Student: An arginine on a helix of this bacterial CoA-binding protein faces the CDR3 loop of our nanobody. Here are the starting sequences, each numbered sequentially along its chain.

Target: MFANPNEDEIRHLLRTVKTVAVVGFSPQPDRPSHRVALALRLAGYRVIPVRPGLDEGLGEKAYASVRDLPEVPDVVDVFRAPDAVDAIVDECIARGVTRLWLQDGVINEAAAERARAAGLTVVMDRCMLRDQGLLA

Nanobody: QVQLQESGGGLVQAGGSLRLSCVASGRISRINIMVWFRQAPGKERKFVAAIVRSGTYYAESVKGRFTISRDNAKNTVHLQMNSLKPEDTAVYYCHSYDLDGPDDYWGKGTQVTVSS

Structure prediction before any mutation:
Amino acid sequence: MFANPNEDEIRHLLRTVKTVAVVGFSPQPDRPSHRVALALRLAGYRVIPVRPGLDEGLGEKAYASVRDLPEVPDVVDVFRAPDAVDAIVDECIARGVTRLWLQDGVINEAAAERARAAGLTVVMDRCMLRDQGLLA
Amino acid sequence: QVQLQESGGGLVQAGGSLRLSCVASGRISRINIMVWFRQAPGKERKFVAAIVRSGTYYAESVKGRFTISRDNAKNTVHLQMNSLKPEDTAVYYCHSYDLDGPDDYWGKGTQVTVSS
Repeated sequence: MFANPNEDEIRHLLRTVKTVAVVGFSPQPDRPSHRVALALRLAGYRVIPVRPGLDEGLGEKAYASVRDLPEVPDVVDVFRAPDAVDAIVDECIARGVTRLWLQDGVINEAAAERARAAGLTVVMDRCMLRDQGLLA
Repeated sequence: QVQLQESGGGLVQAGGSLRLSCVASGRISRINIMVWFRQAPGKERKFVAAIVRSGTYYAESVKGRFTISRDNAKNTVHLQMNSLKPEDTAVYYCHSYDLDGPDDYWGKGTQVTVSS
């Protein structure tokens, strides 16, 4: 049964990471994946948009997948349907990503356990922006 | 409950400058993100610049040329656009939302045309 890292571990992650790849980024400004990505940028993170078929997001080059990224991000932040998570875990393992963040409502316990077993730090069903404390 | 109105658009020669303003009516809090987007004919709306409190972020295509700023006393956000290029031609939209709220607001847009 999957359980998130404790509060101190999550806080440490948020203090340590600098580059965030947002998988499921939307160019539509009213979508959570757009709003959270922009807010993380404003908080000082380097944010890389990931979405198939998108050339640009937030005024920067977007990439089709985690495999295509020009560098290994410090964390992969996921705004995709739960059934997409298994493929994203495969990509993270192949790319050497060590931290996976599944945003609010992105719940796939089996995929989260598989990623953890492969050595990733996994946070599930939480918001990076809310936990970072920019809203406080 | 928030209404946004852009102004300051117009026709300008390449290399020129324009200053856009977005006046908000209603409550603006320090957690509101204020964003400029632009939309060229036949293209999708694209991010230009954003501000929350003192944090700013710019699209790569405008870095060093555009400056976003906020005057909270007047509930106004500005976009200073220098060294304008024909590819900056677009309708510029002001956008605002609270970080933890579901609502967002759009202005009607202001046309910027940069002639070569």

Tutor: That is target R35, and the site also includes L38, R41, L42 and nearby loops. All structures and binding effects here are computed estimates, untested by experiment.

Student: How would you classify the effect on binding of the binder substitutions R to D at position 30 and A to L at position 50, made together?

Tutor: Predicted binding decreases. CDR1's R30 hydrogen-bonds to the backbone of target A136, and CDR2's A50 rests against target L38 and L42. The variant has no reliable pose. Leucine may crowd that patch, but the two effects can't be separated.

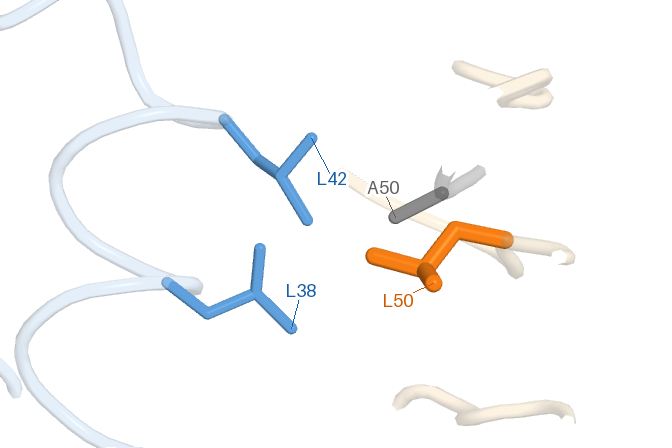
A to L at position 50 beside target L38 and L42, with the old side chain gray, the new one orange and target residues blue. These views use one predicted model apiece and draw its polar contacts as dashes; the description keeps to bonds found in a majority of the models.

Student: Does R to Y at position 30 bind less well than the starting design?

Tutor: No, it is predicted to bind better and becomes the running best. Tyrosine gives up the A136 hydrogen bond and finds no lasting partner. Binder L99 gains packing against target R35 and L129, while binder Y57 and G101 lose contacts. Any benefit seems indirect.

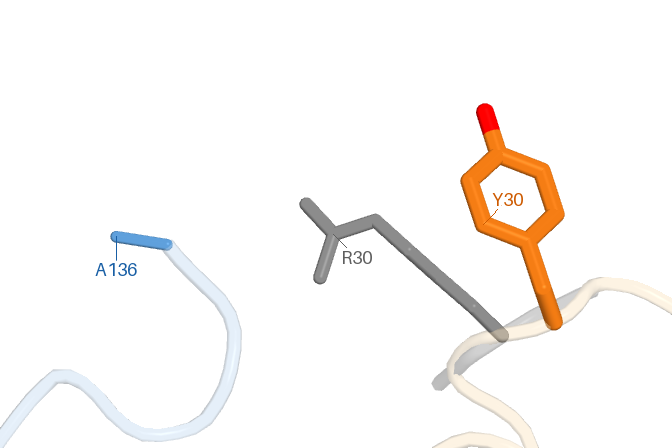
R to Y at position 30, with target A136.

Student: Is binding diminished by I to A at position 33?

Tutor: Yes, greatly, in the prediction. This CDR1 isoleucine lies against target A39 and L42, and no convincing complex forms with alanine. A methyl group is probably too short to cover that hydrophobic surface.

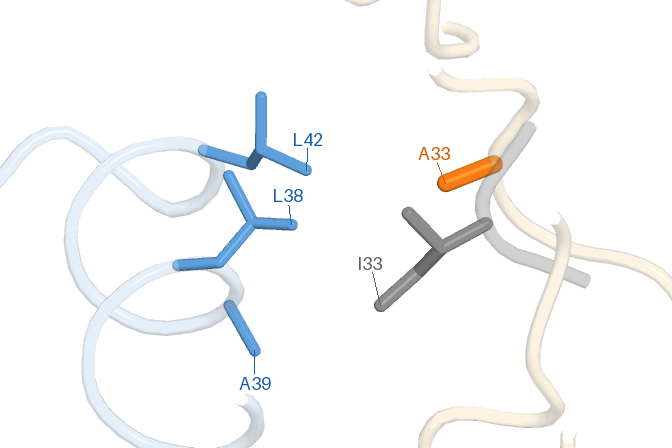
I to A at position 33, with target L38, A39 and L42.

Student: After L to F at position 99, does the binder attach better?

Tutor: No, it is expected to attach far less well. In CDR3, L99 nestles against target R35 and L129. Phenylalanine is also hydrophobic but yields no dependable pose, suggesting that its larger, flat ring fits poorly.

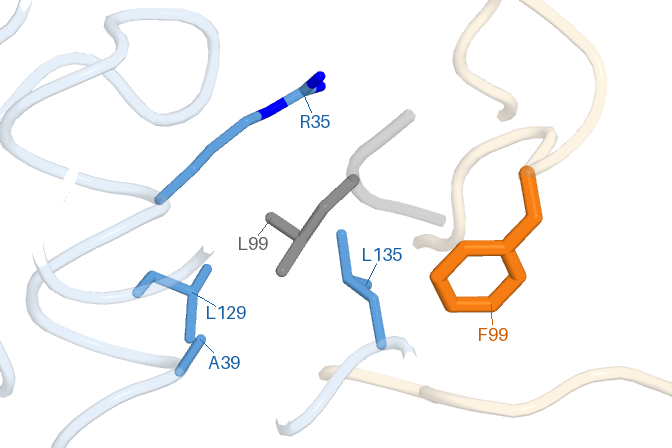
L to F at position 99, overlaid on the earlier pose, with target R35, A39, L129 and L135.

Student: How would you classify I to S at position 51?

Tutor: As a large predicted decrease. This CDR2 isoleucine only grazes target L42, so its contact doesn't explain why the pose becomes uncertain. It may support the loop from within, which a small polar serine would do poorly.

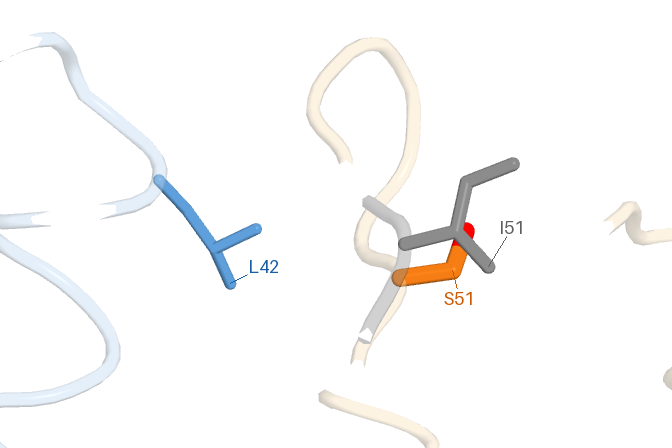
I to S at position 51, with target L42.

Student: Does L to R at position 99 bind less well than the running best?

Tutor: Yes, far less well as modeled, with no trustworthy pose. Arginine would bring positive charge to leucine's spot beside target R35 and nonpolar L129. Given the phenylalanine result, both size and chemistry probably matter.

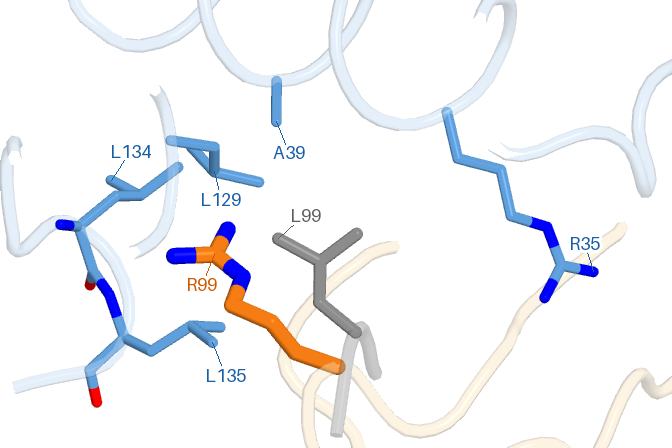
L to R at position 99, overlaid on the earlier pose, with target R35, A39, L129, L134 and L135.

Student: Is binding diminished by A to F at position 50?

Tutor: Yes, the computed drop is large, and the binder has no settled placement. Alanine already touches target L38 and L42, so there is probably no room for a ring.

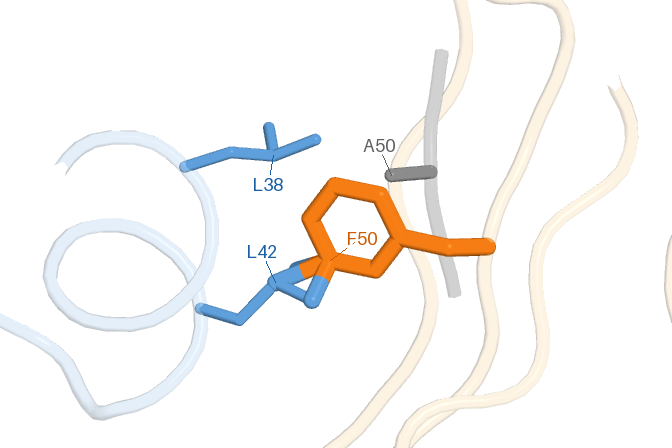
A to F at position 50, with target L38 and L42.

Student: With I to W at position 33 and Y to Q at position 97, does it attach better?

Tutor: No, predicted attachment is far weaker. Binder I33 covers target A39 and L42, while CDR3's Y97 leans on target R35, and the variant has no clear pose. Tryptophan may be too bulky or glutamine too polar, but neither is isolated here.

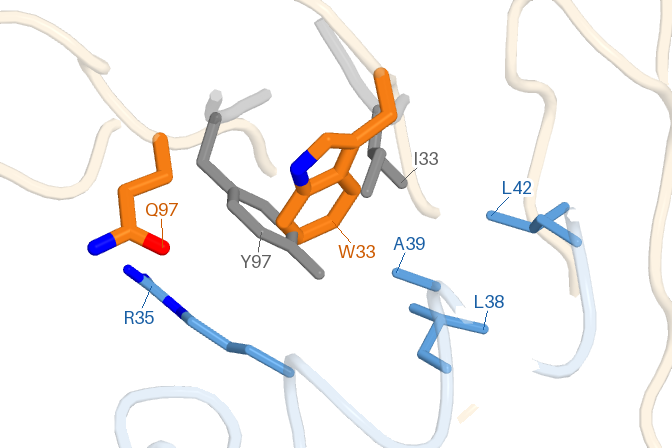
I to W at position 33 and Y to Q at position 97, overlaid on the earlier pose, with target R35, L38, A39 and L42.

Student: How would you classify Y to H at position 57?

Tutor: As a large predicted increase, making this the running best. The CDR2 tyrosine packs against target R41 and hydrogen-bonds to both it and target E60. Histidine keeps both R41 interactions, packs against E60 instead, and hydrogen-bonds to the backbone of target L58. The smaller polar ring may fit this edge better, although binder K46 loses a salt bridge to target E56 and binder L99 slips off R35.

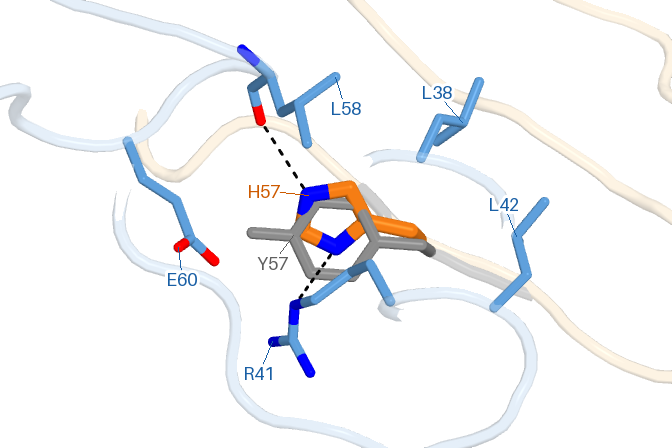
Y to H at position 57, with target L38, R41, L42, L58 and E60.

Student: Does A to I at position 50 bind less well than the running best?

Tutor: Yes, far less well in the prediction. The binder adopts a different pose, with isoleucine against target D104 and R130 instead of L38 and L42. Every larger residue tried here accompanies a loss, suggesting a tight space.

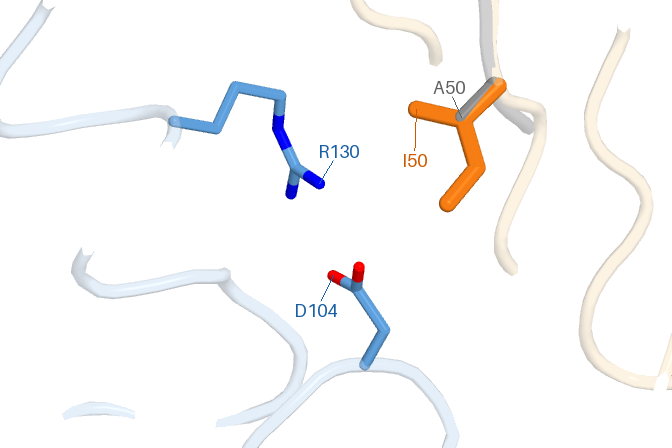
A to I at position 50, with the old binder overlaid on the new pose and target D104 and R130 drawn.

Student: Is binding diminished by Y to I at position 97?

Tutor: No, modeled binding is about the same, so the running best keeps tyrosine. Isoleucine also packs against target R35, and the backbones of binder D98 and G101 gain hydrogen bonds to that arginine. An aromatic ring seems unnecessary.

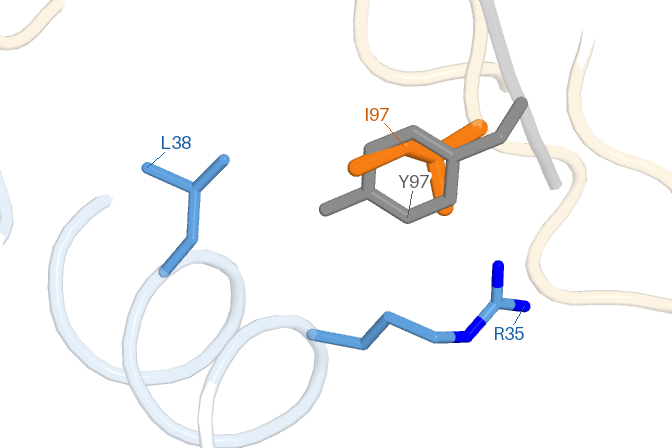
Y to I at position 97, with target R35 and L38.

Student: After I to E at position 33, does it attach better?

Tutor: No, it is expected to attach far less well, and no credible pose emerges. Glutamate would put a charge where isoleucine meets target A39 and L42, probably shedding water without gaining a partner.

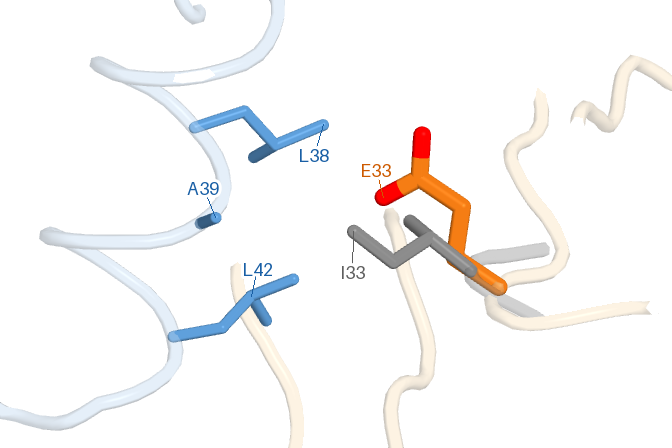
I to E at position 33, overlaid on the earlier pose, with target L38, A39 and L42.

Student: How would you classify Y to D at position 97?

Tutor: As a large computed decrease. Aspartate might seem a natural partner for target R35, yet the pose becomes unreliable. Since tyrosine and isoleucine both pack there, this position likely needs nonpolar surface against the arginine's chain.

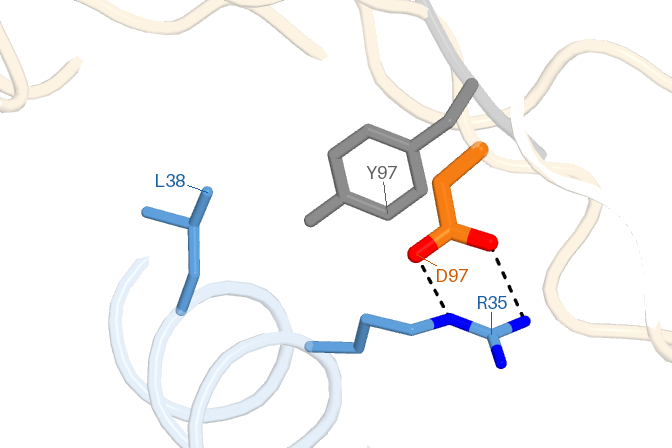
Y to D at position 97, with target R35 and L38.

Student: Does combining I to H at position 31 with G to K at position 55 bind less well than the running best?

Tutor: No, it is predicted to bind better and becomes the running best. In CDR1, H31 brushes target L135, where isoleucine had no stable contact. In CDR2, K55 packs against target L42, which glycine hardly reached, though binder I33 loses A39. Lysine's hydrocarbon stretch may help cover L42, but neither substitution can be credited alone.

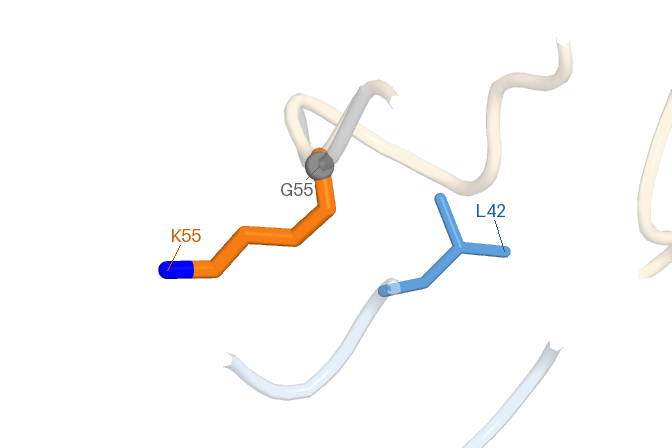
G to K at position 55, with target L42.

Student: Is binding diminished by D to K at position 103?

Tutor: No, predicted binding is about level, and the substitution isn't kept. This CDR3 aspartate has no consistent target contact, and lysine only skims target R35, while binder I33 regains A39. The position is probably too peripheral for its charge to matter much.

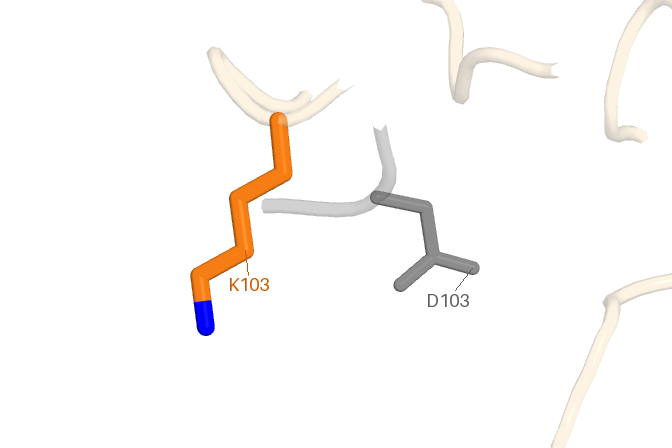
D to K at position 103, with no target residue near enough to draw.

Student: After A to S at position 59, does it attach better?

Tutor: No, about as before in the model, so alanine stays. Both small side chains rest against target G59, and the hydroxyl adds no evident interaction.

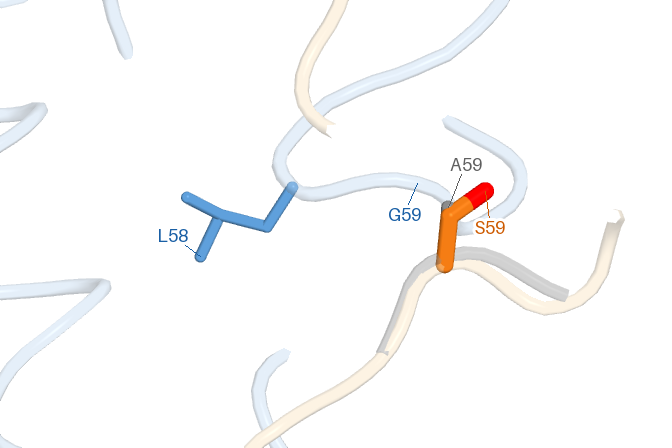
A to S at position 59, with target L58 and G59.

Student: Which design comes out best overall?

Tutor: The one carrying Y30, H31, K55 and H57. It has a confidently modeled interface and is predicted to bind far better than the start.

Its sequence: QVQLQESGGGLVQAGGSLRLSCVASGRISYHNIMVWFRQAPGKERKFVAAIVRSKTHYAESVKGRFTISRDNAKNTVHLQMNSLKPEDTAVYYCHSYDLDGPDDYWGKGTQVTVSS

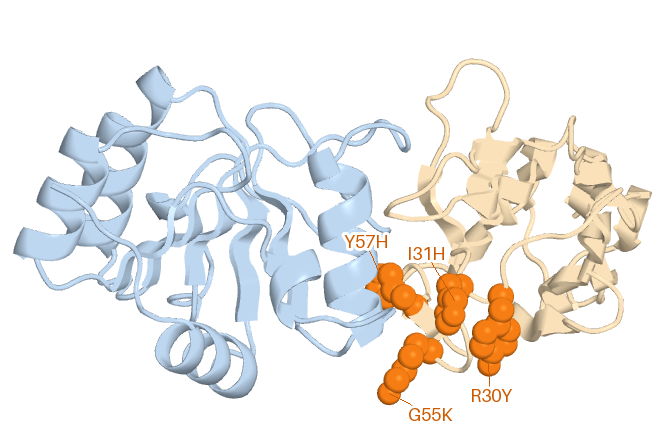
The whole final complex, with the target pale blue, the binder pale orange and side chains that differ from the start as orange spheres.

Student: What does this target want from a binder?

Tutor: The predictions favor closely fitted nonpolar side chains around target L38 and L42: isoleucine at binder position 33 and a small alanine at 50, with I51 retained. Around target R35, they favor leucine at 99 and tyrosine or isoleucine at 97. Beside target R41, they favor histidine at 57, which both packs and hydrogen-bonds. Y30 and the H31 and K55 pair are also preferred.

Binder F37, F47, V52 and W106 supply further packing, binder R53 hydrogen-bonds to the target's terminal backbone, and binder D104 forms a salt bridge with target R35, though none of these is varied. The predictions argue against enlarging position 50, shrinking 33, putting serine at 51 or phenylalanine at 99, and introducing the charges tried at 33, 97 and 99.